The target is a thioesterase family protein: MSRVKLEEQPTYEFSHTVTVRVTDLNYGNHLANDAVVGLISEARVHLLRTLGLSELNLGDGQTGIILGDLVVNFKAEGFLFDVLHIDCHIGDISRKSFRIFYRLSKDAQLVALAETGIITFNYADRQTVSIPNTFLQALNNYQNS

The starting design is a 71-residue minibinder: DDVVELRVGSVEAVARVVARGIDEDGERWANIRIDLRDPDTDRTINIVLLNRGPFSLESLARAAIREFRAQ

The site is a target strand and the helical surface beside it. The binder's fourth strand pairs with that strand, with binder N46, V48 and L50 making backbone hydrogen bonds along target L70, V72 and F74. The binder's helix lies against target N33, D34 and S41, while part of its sheet meets the target's N-terminus around R3. All structures and outcomes here are computed, and none has been confirmed by experiment.

Every edit is made in the binder, and each design is compared with the current lead, the best one so far.

Is L50Q predicted to strengthen or weaken binding? It is predicted to weaken it. The glutamine keeps the fourth strand's backbone pairing and adds hydrogen bonds to target N73 and the backbone of target V4. However, it gives up leucine's contact with target K5, and binder V48 loses target V4 and V71. In this setting, the lost packing may outweigh the new bonds.

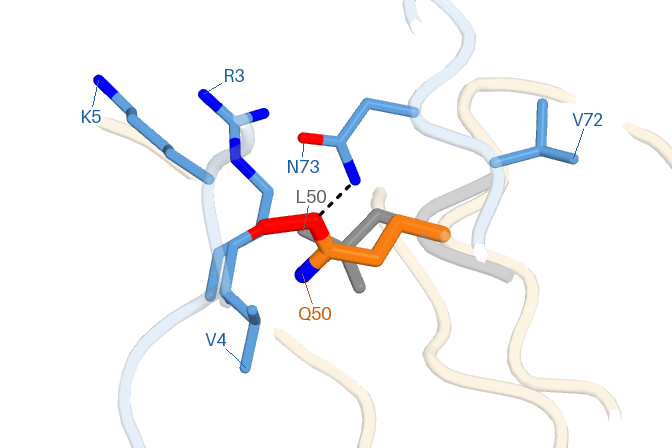
L50Q beside target R3, V4, K5 and N73, with the old side chain in gray, the new one in orange and target residues in blue. In every panel, a dashed line is a polar contact in that particular model; the discussion ignores those that don't recur across predictions.

Would R43N/E67R be preferred over the current lead? No, the lead is predicted to bind far better. Strand position 43 still touches target I66, but helix position 67 trades its hydrogen bond to target S41 for simple contact with target G38 and S41. Arginine may be unwelcome near target R44, though neither edit is tested alone.

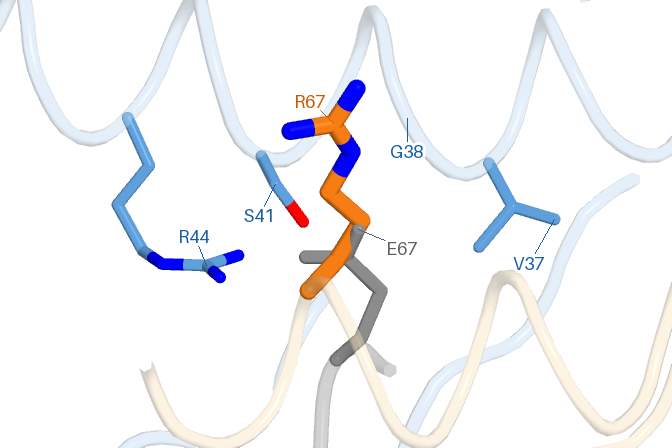
E67R with target V37, G38, S41 and R44.

Is the interaction likely to be reinforced by P54K/L60K/A63L/R69Q? No, it is predicted to be badly undermined. In the lead, binder helix residues L60 and A63 rest against target D34, loop residue P54 grazes target N33, and binder R69 has no regular partner. The edited binder cannot be placed reliably on the target, so there are no new contacts to interpret.

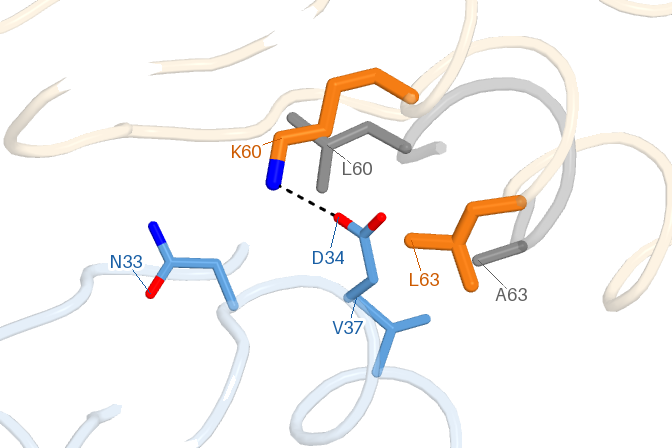
L60K and A63L with target N33, D34 and V37.

Suppose V48L were present: would this be a poorer binder? No, it is predicted to be about as good, and the lead stays. Leucine preserves the backbone bonds to target L70 and V72 and the contact with target V71, though not with target V4. This strand position seems to have room for a larger hydrophobic side chain.

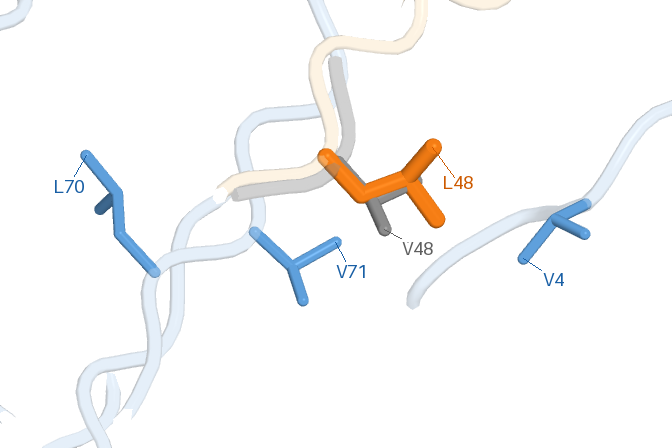
V48L with target V4, L70 and V71.

Is N31R/N46Q/L50M/N51Q expected to strengthen or weaken binding? It is expected to weaken it greatly. Binder R31 bonds to the backbone of target S2, and binder Q51 retains the bond to target N33. But the fourth strand loses backbone bonds at both ends, from position 46 to target L70 and from position 50 to target F74. Frayed pairing is a plausible cause.

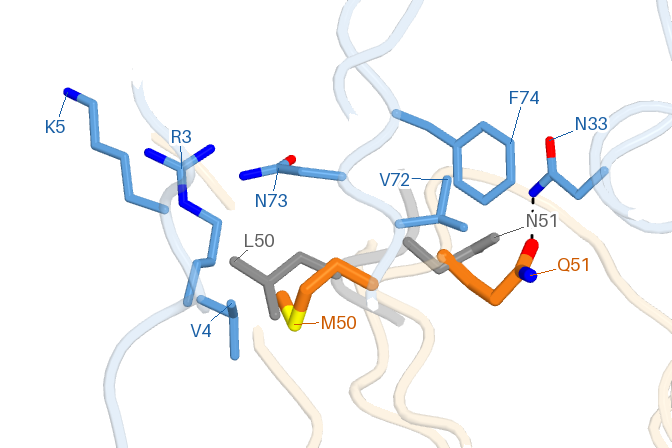
L50M and N51Q with target R3, V4, N33, N73 and F74.

Would I47L/V48F engage the target better than the current lead? No, the prediction favors the lead. Binder position 47 still meets target L70 and position 48 keeps its backbone bonds, but phenylalanine loses valine's contacts with target V4 and V71. Binder L49 also leaves target F74, suggesting a looser fit along the strand.

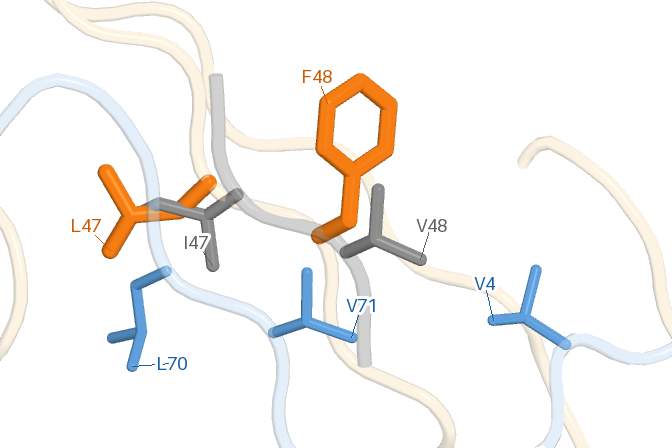
I47L and V48F with target V4, L70 and V71.

Is L49F/E67F likely to reinforce the interaction? No, it is predicted to undermine it. On the binder's strand, F49 adds contact with target V37. On its helix, F67 reaches target V37, L67 and L70 but cannot hydrogen-bond to target S41. Contacts with target I66 and R126 also disappear, and the added hydrophobic surface apparently fails to compensate.

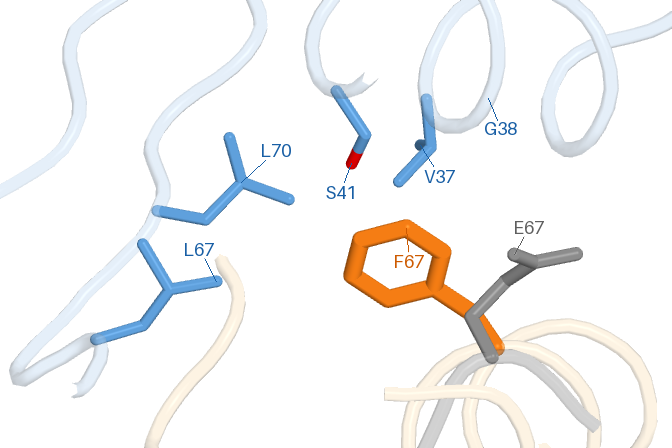
E67F with target V37, S41, L67 and L70, the old binder overlaid on the new pose.

With R43M/N51Y/L60N/A70I in place, would the binder be poorer? Yes, it is modelled as poorer. Binder M43 still touches target I66, and binder I70 gains target I66 and L67. Meanwhile the pose shifts, the loop tyrosine loses asparagine's hydrogen bond to target N33, and helix residue N60 only brushes target D34. A weaker hold on that helical patch may be responsible.

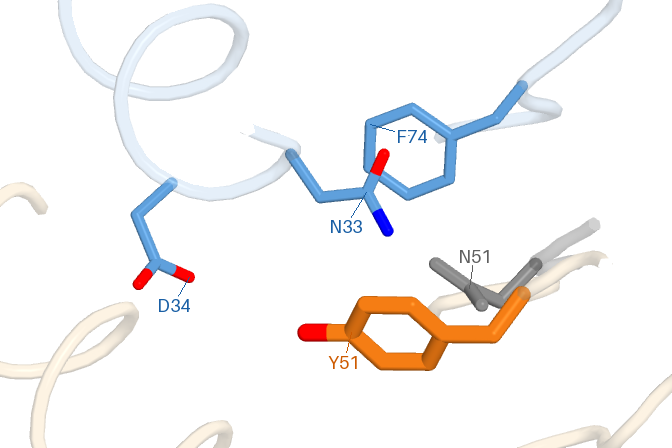
N51Y with target N33, D34 and F74.

Does R52E strengthen or weaken predicted binding? It weakens it. The loop arginine only skims target N33, F74 and K75, and glutamate finds no lasting partner. Salt bridges even appear elsewhere, to target R3 and R44, so the contacts do not explain the decline.

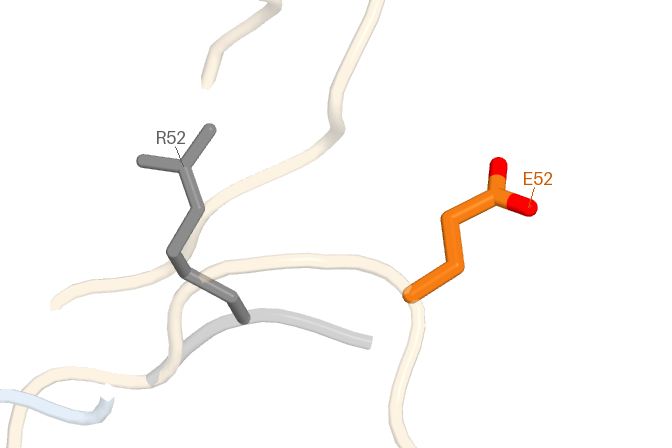
R52E, with the old binder overlaid on the new pose and no target residue near enough to draw.

Would I47L alone be preferred over the current lead? No, the lead is computed to bind far better. Either side chain touches target L70, but with leucine, binder N46 loses its backbone bond to that residue and binder V48 loses target V4. Isoleucine branches at its beta carbon, a shape that favors strands and may help keep this one aligned.

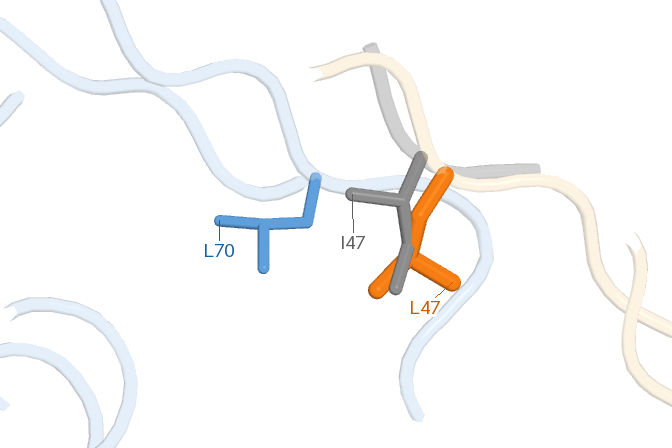
I47L with target L70.

Is the interaction likely to gain from I45L/L49V/L60N/A70N? No, it is predicted to suffer. Binder L45 extends from target L67 to G68 and D69, while binder N70 stays unengaged. The smaller V49 on the binder's strand loses target V72, and N60 on its helix makes only faint contact with target N33 and D34. Those packing losses may dominate.

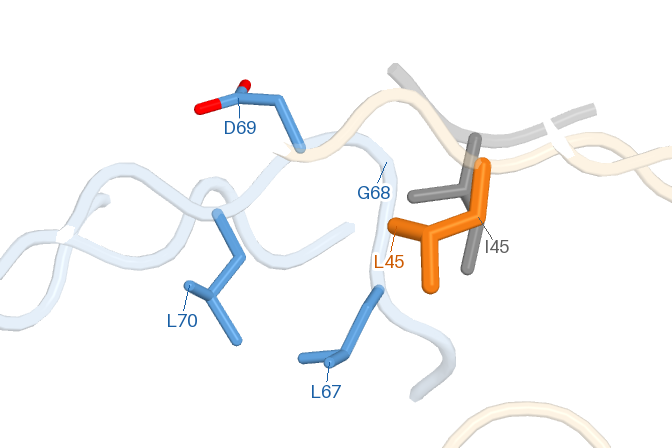
I45L with target L67, G68, D69 and L70.

Suppose the design carried R43A/L50Y: would it bind less well? Yes, that is the prediction. Alanine gives up target I66, and tyrosine keeps the backbone pairing but loses target R3 and V4. Binder N51 also drops its bond to target N33. Both ends of the fourth strand lose contact, so either edit could contribute.

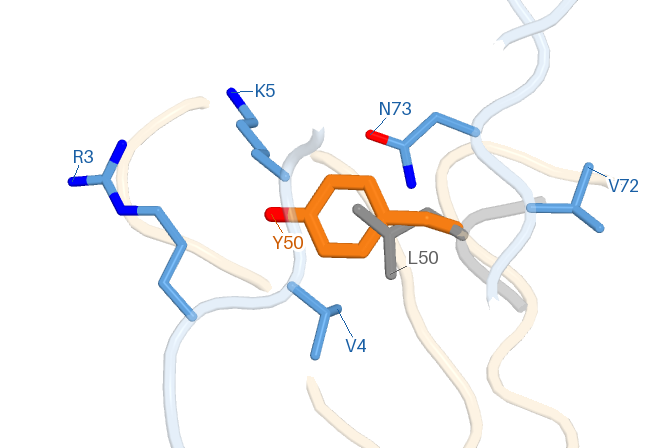
L50Y with target R3, V4, K5, V72 and N73.

Is A70R predicted to strengthen or weaken binding? It is predicted to strengthen it, and this design becomes the current lead. Alanine at the end of the binder's helix has no stable contact, whereas arginine reaches target E55 to form a salt bridge. Binder E67 now pairs with target R44, and binder N46 adds a backbone bond to target G68. Like charges also come close, binder R70 to target R44 and binder E67 to target E55, but the attractions appear to prevail.

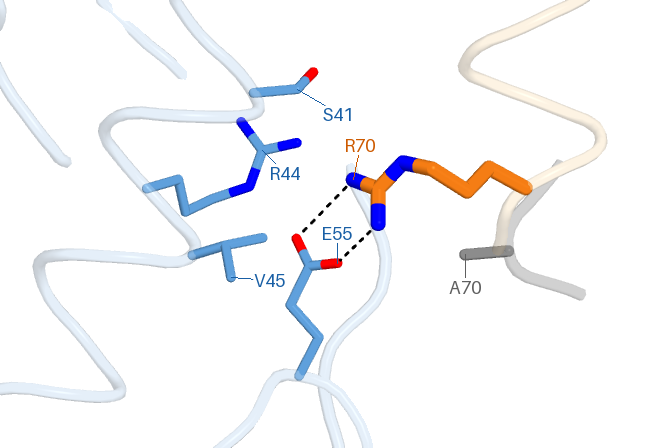
A70R with target S41, R44, V45 and E55, the old binder overlaid on the new pose.

Would adding N31D/R52A be preferred over this lead? Yes, it is predicted to bind better, and both edits join A70R. Loop position 52 moves from target K75 to F74, and binder N51 now hydrogen-bonds to the backbone of target F74. Removing a positive charge beside a lysine may help. Position 31, on the binder's third strand, has no persistent contact before or after, but its share cannot be separated out.

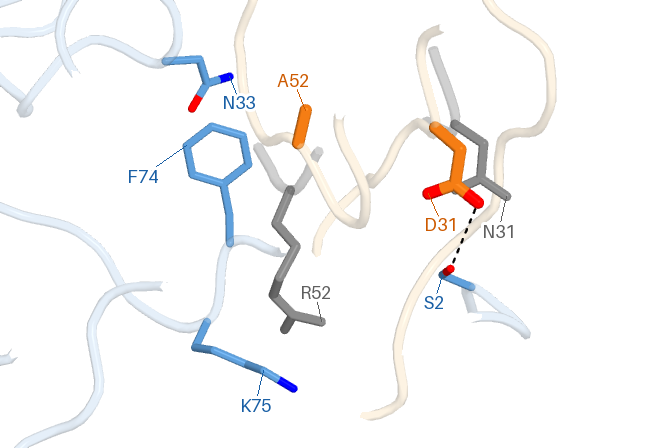
R52A and N31D with target S2, N33, F74 and K75.

Is G21K/F55L/L60D/E67D likely to reinforce the interaction? No, a large loss is predicted. Binder K21 and L55 make no lasting contact. Binder D60 bonds to target N33 but replaces leucine's packing with a negative charge near target D34. The shorter acid at binder position 67 loses both target S41 and R44. Either helix edit could be costly.

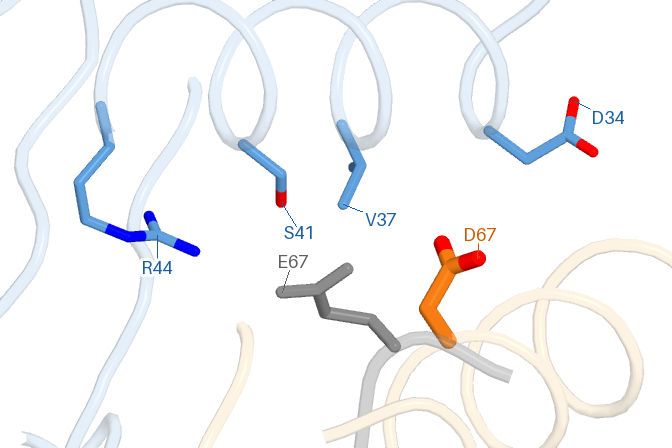
E67D with target D34, V37, S41 and R44.

Would N46R/I47V make this a poorer binder? No, it is modelled as about equal, and the lead is unchanged. Binder R46 loses the backbone bond to target G68 but keeps the one to target L70, which binder V47 also touches. Valine is beta-branched like isoleucine, fitting the idea that shape matters here.

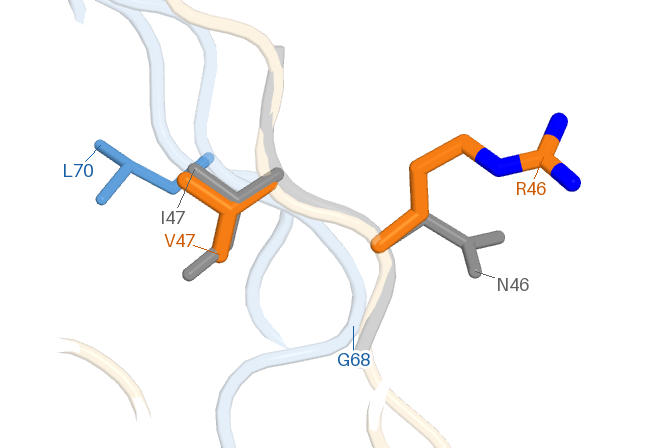
N46R and I47V with target G68 and L70.

Is V48M/E67R expected to strengthen or weaken binding? Neither: predicted binding stays about the same, so the lead stands. Methionine keeps valine's strand contacts. Arginine exchanges target S41 and R44 for target V37 and a bond to the backbone of target D34, while binder L60 and R43 lose their contacts. The contacts leave it unclear why this costs so little.

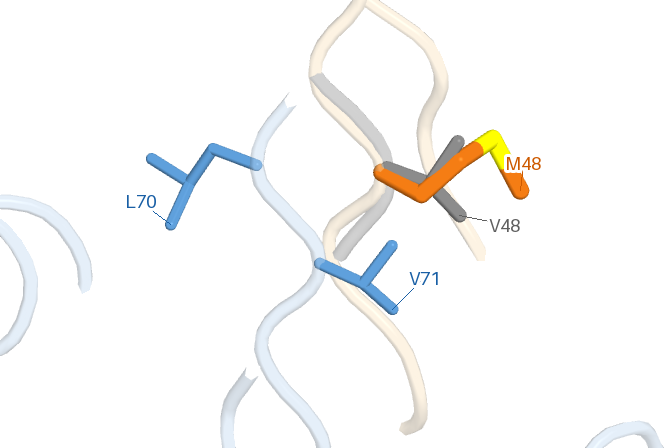
V48M with target L70 and V71.

Would W29I/I45T/V48F/L50Y be preferred over the current lead? No, neither is predicted to bind better. Binder position 29 stays off the interface, and position 48 keeps target V71. Binder T45 and Y50 add hydrogen bonds to the backbone of target L67 and V4, respectively, while binder N51 loses its bond to target F74. The gains and losses may cancel.

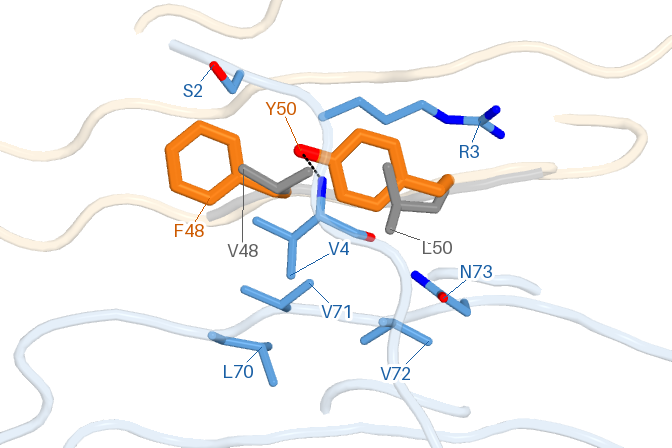
L50Y and V48F with target R3, V4, V71 and N73.

Is the interaction likely to be reinforced by I45L/V48I/L50Q/F55Q? Yes, it is predicted to be, and this design takes the lead. Where binder F55 only grazes target N33, glutamine hydrogen-bonds to the side chains and backbones of target N33 and D34. Along the strand, binder L45 spreads across target L67, G68 and D69, binder I48 keeps target V71, and binder Q50 bonds to target N73 and the backbone of target V4. Since L50Q alone fares worse in the starting design, the loop's new bonds are a tempting explanation, but no design isolates them.

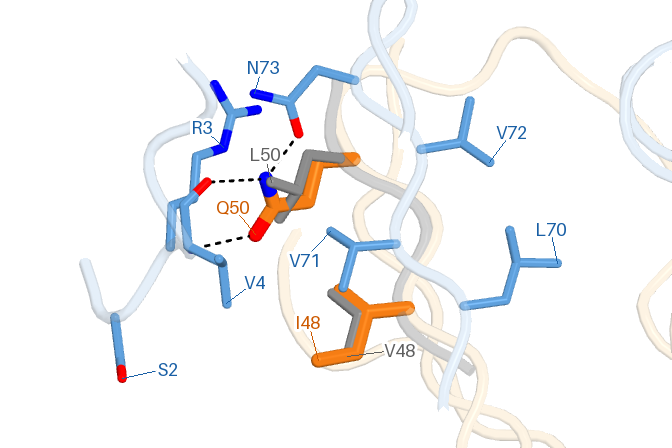
L50Q and V48I with target R3, V4, V71 and N73.

This last design is the best overall, and it is predicted to bind far better than the start, with a confidently modelled interface. It carries N31D/I45L/V48I/L50Q/R52A/F55Q/A70R: DDVVELRVGSVEAVARVVARGIDEDGERWADIRIDLRDPDTDRTLNIILQNAGPQSLESLARAAIREFRRQ

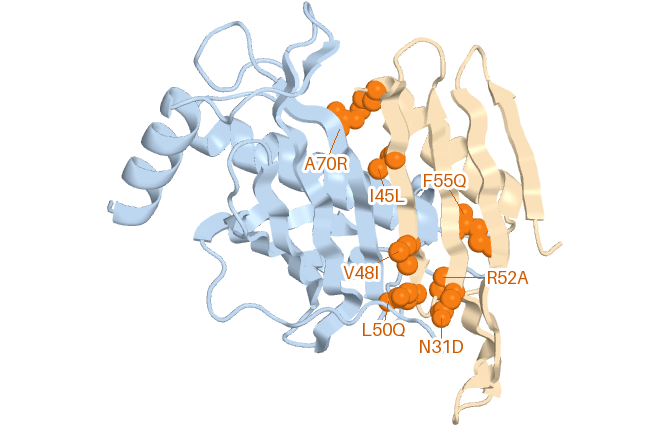
The whole final complex, with the target in pale blue, the binder in pale orange and the side chains that differ from the start as orange spheres.

For this target, the predictions first favor intact strand pairing, from binder positions 46, 48 and 50 to target G68, L70, V72 and F74. Binder position 47 appears to want a beta-branched side chain, and leucine serves well at 45 and 49. Position 48 accepts several hydrophobic residues, while the value of glutamine at 50 seems to depend on the accompanying edits.

Around that strand, the predictions favor matched polar chemistry. The best combination has binder Q55 facing target N33 and D34, a small residue at 52 by target F74, and binder D31 in a salt bridge with target R3. On the binder's helix, it has leucine at 60, glutamate at 67 toward target S41 and R44, and arginine at 70 toward target E55, the only gain traced to a single edit.

The predictions argue against leucine at binder position 47, glutamate at 52 and changes that fray both ends of the paired strand. Polar or charged residues at 60 also look risky, although they appear only alongside other edits.